Editing a minibinder against a Bordetella exported protein

The target is an exported protein from Bordetella, and the sequence used here may represent just one domain of it. The binding site lies across its beta strands, where arginine and lysine side chains sit among small polar and hydrophobic residues. All structures and binding outcomes here are computed predictions, with nothing measured in a lab.

The target sequence is: MLRPIATALFAMAALPAQSDPISIKPGQAAVLVSYYELRGCQALAAPRLRLTQTATLGKATVVGSKHTISASGHCGHINAPVAQVIYRADKTGRERISWETRFQTRGRAPETGSADIIVLP

The starting minibinder, 93 residues long, is: DDDIDEEEFIFATELMKEVVKELRKELGKHGIPAGALGEAEYEEYSKNSKEFIFSLRFLNKKGEPKSLQVVINKNSKFSKTFKDTLDIILLLQ

This is the structural model for those sequences.
């Protein structure tokens, strides 16, 4: 059945967005980061995201939904709650959006993240 | 709780009630039934920023569950909170 040896938990921030600016135009939206957590093949509640530096040239918000993800090994596809920061651009310019992530896994320290946004003409 | 100003909490909860009430009216104009939008649920208070965090759950036009955070502080205005929240709900349809 299951591999009972050890529970492996993953929280995935899979994007290099924190190293390179995200380019976007007014009226467009981008997902700045996505998080989910698994315990083995079971989805946990999404990590709790909180904005610590919000948008002034647009709107950044934390949203939740369920996504089908490809888990490793024998798990196949899992429908998991996902938390995301979404940015919608309004005005041209540059700004930085920052957030804090608290995980469902006990003992896992909170993480911080940020994205640099360039809103082009 | 013990660091939360009760008057500010009442302000935030009443503001969110009015925002949700008006959102249901406006979403109806976009073909979204009033029952698709849930009530505002208080989640937590951020002591450092003095902000109340609420969760709004809704169903999009495909019937998929979505949620978004709405952040309220003592300076929050109805019109901006309403407009910003409406825009995100429409984006997530």
């Amino acid at each position: 059945m299951l591999r009972p040896i050890a529970t492996a938990l993953f929280a995935m921030a899979a994007l290099p967005a924190q190293s390179d600016p995200i380019s976007i135009k007014p009226g467009q939206a981008a997902v700045l980061v996505s998080y989910y957590e698994l315990r083995g093949c079971q989805a946990l509640a999404a990590p709790r995201l909180r904005l610590t530096q919000t948008a002034t040239l647009g709107k950044a918000t934390v949203v939740g939904s369920k996504h089908t993800i490809s888990a490793s090994g024998h798990c196949g596809h899992i429908n998991a709650p996902v938390a995301q920061v979404i940015y919608r651009a309004d005005k041209t310019g540059r700004e930085r959006i920052s957030w804090e992530t608290r995980f469902q896994t006990r003992g896992r320290a909170p993480e911080t993240g940020s994205a640099d946004i360039i809103v082009l003409p | 709780d013990d660091d939360i100003d009760e008057e500010e909490f009442i302000f935030a909860t009443e503001l969110m009630k009015e925002v949700v009430k008006e959102l249901r009216k406006e979403l109806g104009k976009h073909g979204i039934p009033a029952g698709a939008l849930g009530e505002a649920e208080y989640e937590e208070y951020s002591k450092n920023s003095k902000e109340f965090i609420f969760s709004l759950r809704f169903l999009n036009k495909k019937g998929e569950p979505k949620s978004l955070q709405v952040v309220i502080n003592k300076n929050s205005k109805f019109s901006k909170t309403f407009k910003d929240t409406l825009d995100i709900i429409l984006l997530l349809q």

In the starting model, the binder's third strand pairs with the target backbone at V62 and G64. Its first strand faces target R48, R50 and R102, while its second helix lies over target A29, K59, T61, V63 and R88. Each variant is built from, and compared with, the parent sequence, meaning the best design up to that point.

Is the S46V variant predicted to bind the target more or less avidly than the parent sequence? Far less avidly. Binder S46, in the first strand, forms a hydrogen bond with target R50. Valine replaces the small hydroxyl side chain with a branched hydrocarbon, and the variant has no reliable placement on the target. The missing hydroxyl or the extra bulk could be responsible, and serine stays.

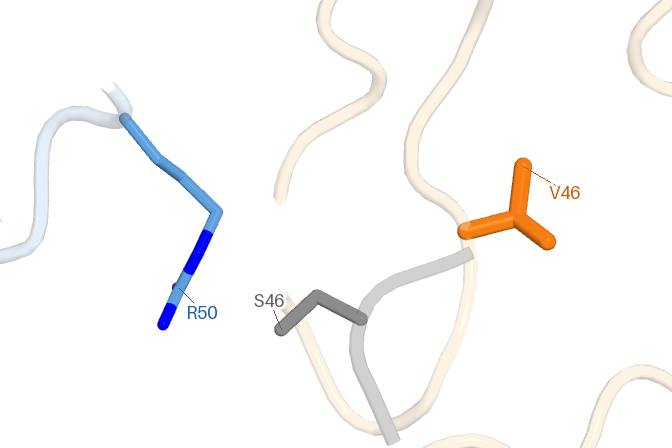
S46V is overlaid on the parent's pose beside target R50, with the old side chain in gray, the new one in orange and target residues in blue. Dashes in these pictures mark polar contacts in a single prediction; the text counts only contacts that most of the models share.

What is the expected binding outcome of L91K? Likely much impaired. Binder L91, on the second helix, rests against target A29, whereas the lysine variant yields no trustworthy complex. A charged amine is probably a poor partner for alanine's methyl group, particularly with target R88 nearby. The edit is dropped.

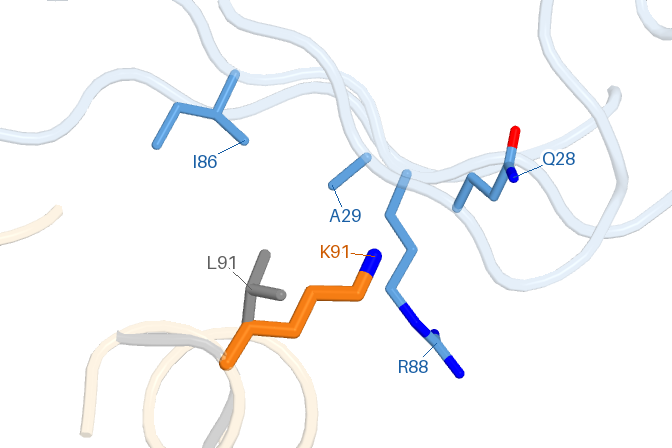
L91K is laid onto the parent's pose, with target Q28, A29, I86 and R88.

If the E44F variant were made, would it lose its grip on the target? Yes, its predicted grip loosens greatly. Binder E44, in the first strand, makes salt bridges with target R48 and R102. Phenylalanine has no negative charge to offer these arginines, which may be why the model cannot dock the variant convincingly. Glutamate remains.

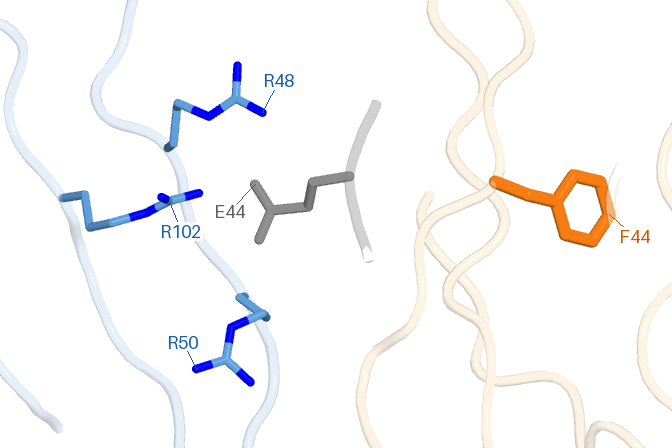
E44F is shown in the parent's pose near target R48, R50 and R102.

True or false: would L91I cost the binder some of its binding? True, and the predicted loss is large. Isoleucine is about as hydrophobic as the leucine that meets target A29, yet the binding arrangement becomes uncertain. It branches closer to the backbone, which changes its reach and suits a helix less well. Alongside the lysine result, this suggests that shape matters as well as greasiness, and leucine is retained.

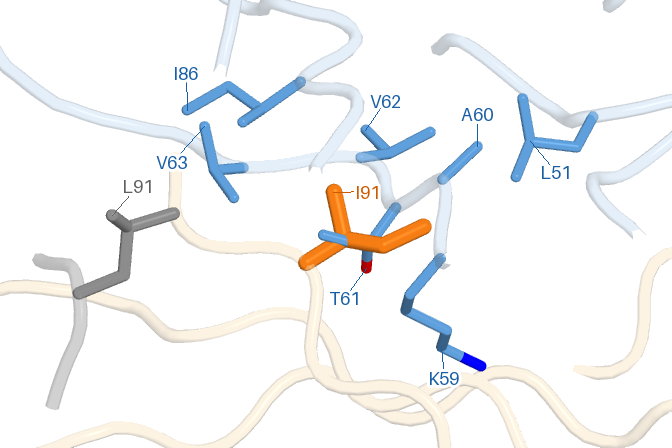
L91I is superimposed on the parent's pose, with target residues including K59, T61, V63 and I86.

How does E43N rate as a change to binding? Very harmful, by the prediction. Binder E43 sits in the first strand without any consistent target contact, but the asparagine variant has no dependable docked position. The contacts do not explain this, although asparagine's poor fit to strands or the loss of negative charge might contribute. The edit is set aside.

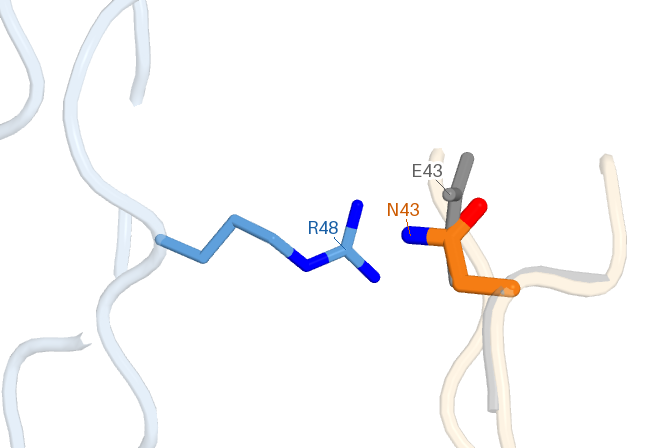
E43N is placed in the parent's pose, with target R48.

If we introduced D87Y, should we expect the binder to improve? No, expect a steep decline. Binder D87, on the second helix, lies against target R88 and forms a salt bridge with it. Tyrosine leaves the modelled complex unresolved, plausibly because a large neutral ring cannot replace that charge pairing. Aspartate stays.

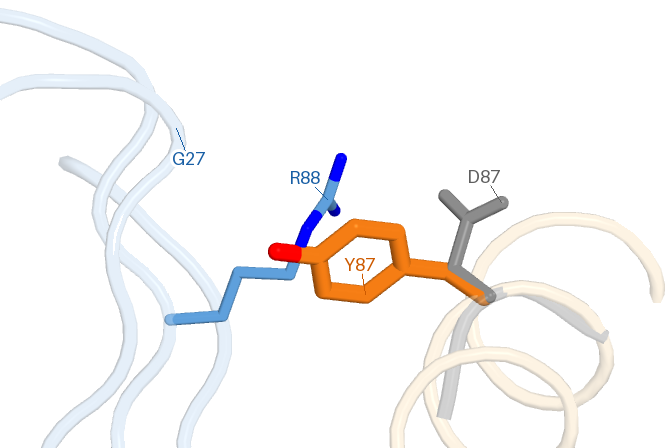
D87Y is overlaid on the parent's pose near target G27 and R88.

Should the E44D variant bind more or less avidly than the parent sequence? Much less avidly, according to the model. Aspartate keeps the charge that binder E44 presents to target R48 and R102, but it is one carbon shorter, and no credible binding mode emerges. Charge alone seems insufficient, so glutamate's reach or its better fit to a strand may matter too. The parent sequence is unchanged.

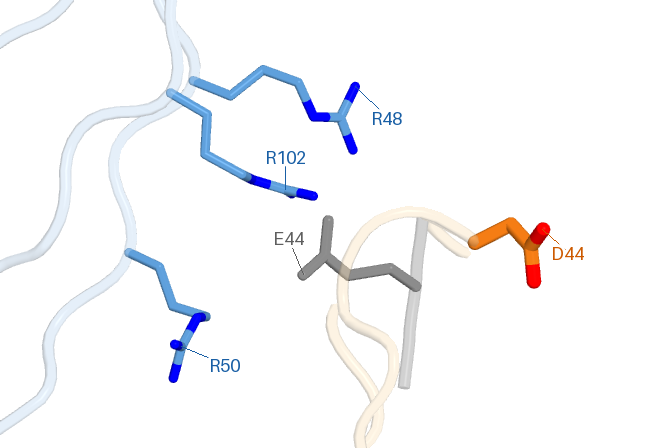
E44D is laid onto the parent's pose, with target R48, R50 and R102.

What binding outcome should we expect from I4E? Likely far weaker than the parent sequence. Binder I4 lies in a loop near the N terminus and makes no lasting contact with the target. With a charged glutamate in place of this hydrophobic residue, the binder's placement becomes unreliable, for reasons the contacts do not reveal. Isoleucine is kept.

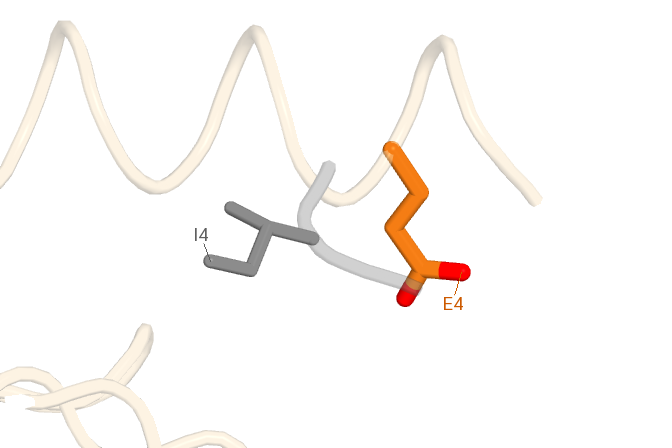
I4E is shown in the parent's pose, with no target residue near enough to draw.

Would the D87K variant lose its hold on the target? Yes, its hold is predicted to loosen sharply. The edit reverses the charge of the binder residue paired with target R88, and the model finds no convincing complex. Attraction presumably gives way to repulsion, and as with tyrosine, the salt bridge is no longer possible. This edit is also discarded.

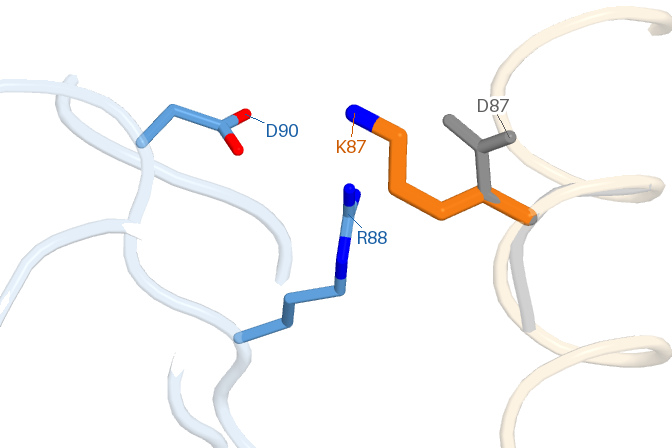
D87K is superimposed on the parent's pose beside target R88 and D90.

Is it true or false that L68V would cost the binder some binding? False: it brings a large predicted gain. Binder L68, in the third strand, only grazes target T61, V62 and V63, and valine does the same, so the contacts do not account for the difference. Its neighbours offer a possible reason, since binder S67 and Q69 make backbone hydrogen bonds with target G64 and V62, respectively. Valine favors strand geometry and may steady this paired stretch. The L68V variant becomes the parent sequence.

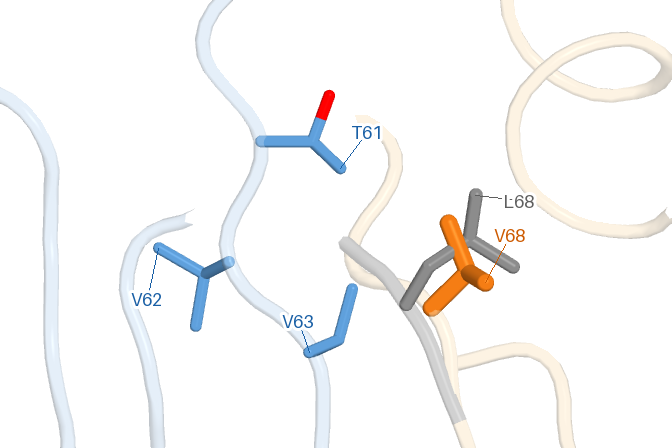
L68V is shown beside target T61, V62 and V63.

How should we rate the effect of L92K on binding? Strongly harmful, the model predicts. Binder L92, near the end of the second helix, nestles against target V63. The lysine variant cannot be placed with any assurance, probably because it brings a charge to a contact between two hydrocarbon side chains. Leucine stays.

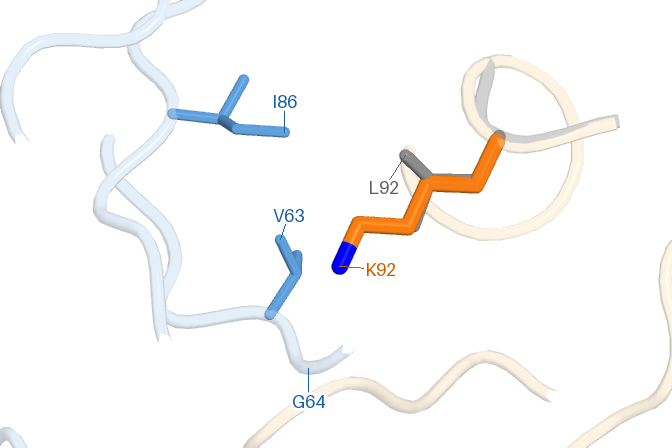
L92K is overlaid on the parent's pose, with target V63, G64 and I86.

Should we expect an improvement from introducing D84V? No, expect a large decline. Binder D84, on the second helix, both touches target K59 and forms a salt bridge with it. Valine still touches the lysine but cannot pair with its charge, and binder K80 now sits near K59, bringing like charges together. A new contact between binder P65 and target K66 apparently does not compensate, and the edit is dropped.

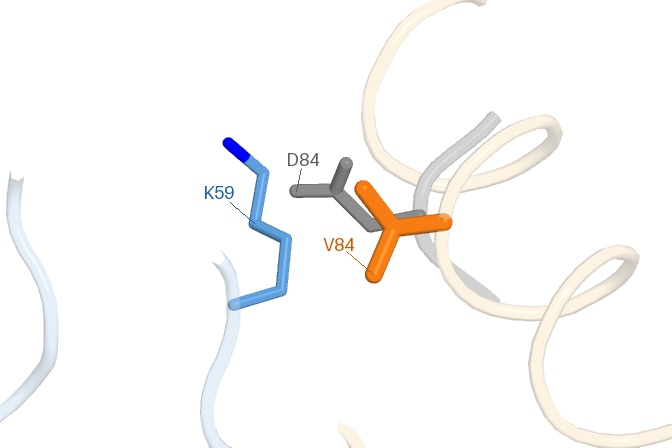
D84V is shown next to target K59.

Is the H30M variant expected to bind more or less avidly than the parent sequence? About equally avidly. Binder position 30 is in the first helix, where neither histidine nor methionine keeps up a contact with the target. Exchanging a polar ring for a flexible nonpolar chain seems to matter little here, and the parent sequence keeps histidine.

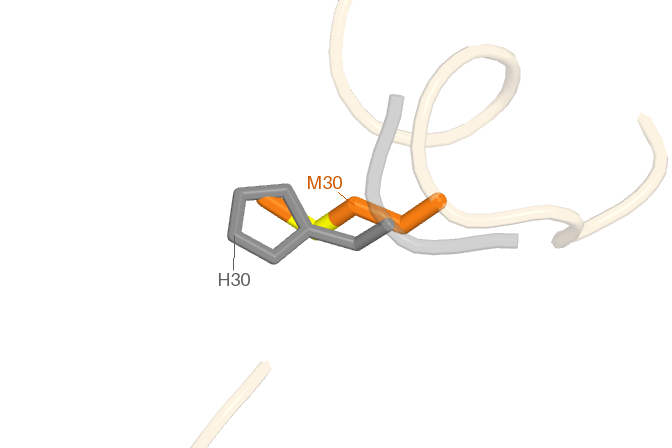
H30M is shown with no target residue close enough to include.

What is the expected outcome of P65E relative to the parent sequence? Likely improved binding. Binder P65, in the third strand, brushes target G64, S65 and K66, while glutamate only skims G64 and S65 and shows no salt bridge. Elsewhere, binder I88 gains a hydrophobic contact with target V63. Proline restricts the backbone and lacks an amide hydrogen, so replacing it may let the strand and helix settle more comfortably. P65E joins L68V in the parent sequence.

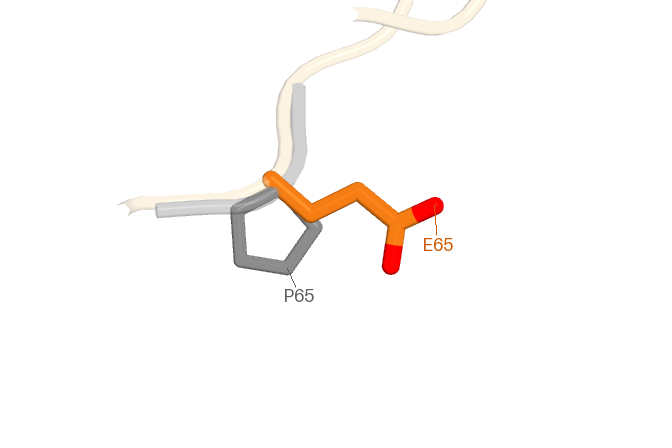
P65E is shown in close-up, with no target residue drawn.

If the D87T variant were made, would its grip slacken? Yes, its predicted grip loosens. Threonine still leans on target R88, but the salt bridge made by binder D87 is gone. Binder I88 also loses contact with target V63, and binder L91 loses the contact it has with target R88 in the parent sequence. Tyrosine, lysine and threonine all fall short here, which points to a need for the negative charge. Aspartate is retained.

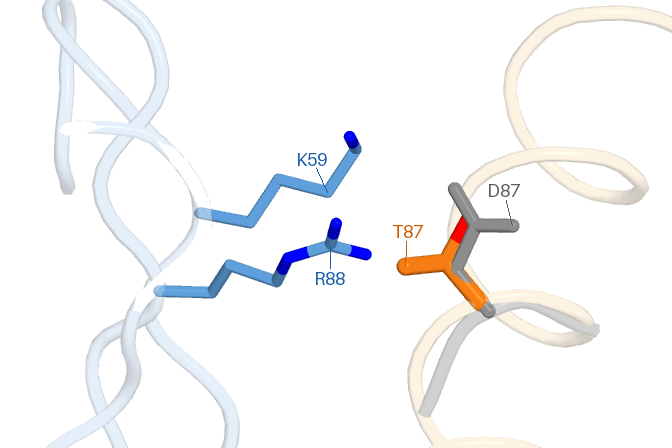
D87T is shown with target K59 and R88.

True or false: would E44S give up some binding? True, binding is predicted to fall. In the current parent sequence, binder E44 forms a salt bridge with target R102, whereas the short, neutral serine makes no persistent target contact. The contacts of binder I88 with target V63 and binder L91 with target R88 also disappear. Together with phenylalanine and aspartate, serine suggests that this position needs both length and charge, and the edit is not kept.

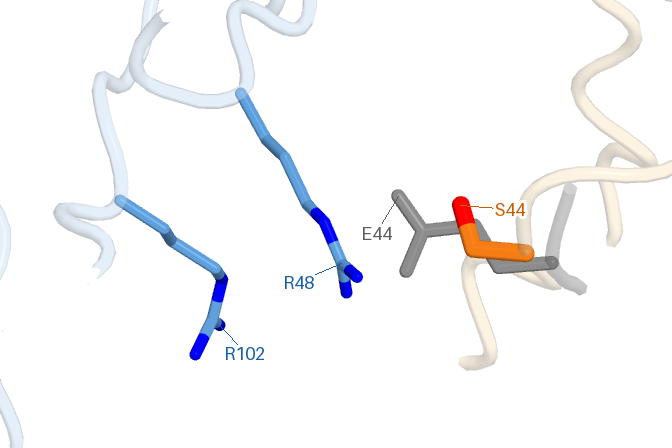
E44S is shown with target R48 and R102.

The best design overall is L68V/P65E, which has a confidently modelled interface and is predicted to bind far better than the starting design. Its sequence is: DDDIDEEEFIFATELMKEVVKELRKELGKHGIPAGALGEAEYEEYSKNSKEFIFSLRFLNKKGEEKSVQVVINKNSKFSKTFKDTLDIILLLQ

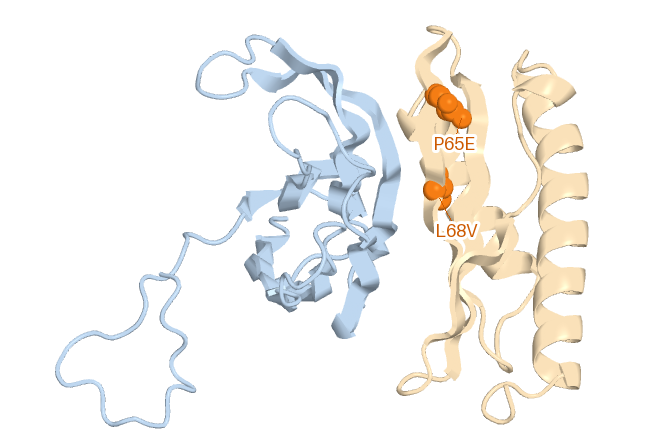
The whole final complex is shown with the target in pale blue, the binder in pale orange and the L68V/P65E side chains as orange spheres.

For this target, the predictions favor a paired strand supported by salt bridges and hydrophobic packing. Binder S67 and Q69 supply the backbone pairing with target G64 and V62, while binder K66 hydrogen bonds to target S65 and binder I53 rests on target R50. Within the pairing strand, valine is favored over leucine at 68 and glutamate over proline at 65, possibly for their effects on the backbone.

Around that strand, the predictions favor acids opposite the target's positive charges: binder E44 for target R102, D84 for target K59 and D87 for target R88. The second helix also needs its hydrophobic face, with binder I88 against target T61, V63 and I86, L91 against target A29 and R88, and L92 against target V63.

The models argue against neutralizing or reversing those acids, or putting lysine at binder positions 91 and 92, and even the conservative E44D and L91I fare poorly. They also favor keeping binder S46, although its starting hydrogen bond is not among the final contacts, and leaving binder I4 and E43 alone, since a residue without a steady target contact is not necessarily free to change.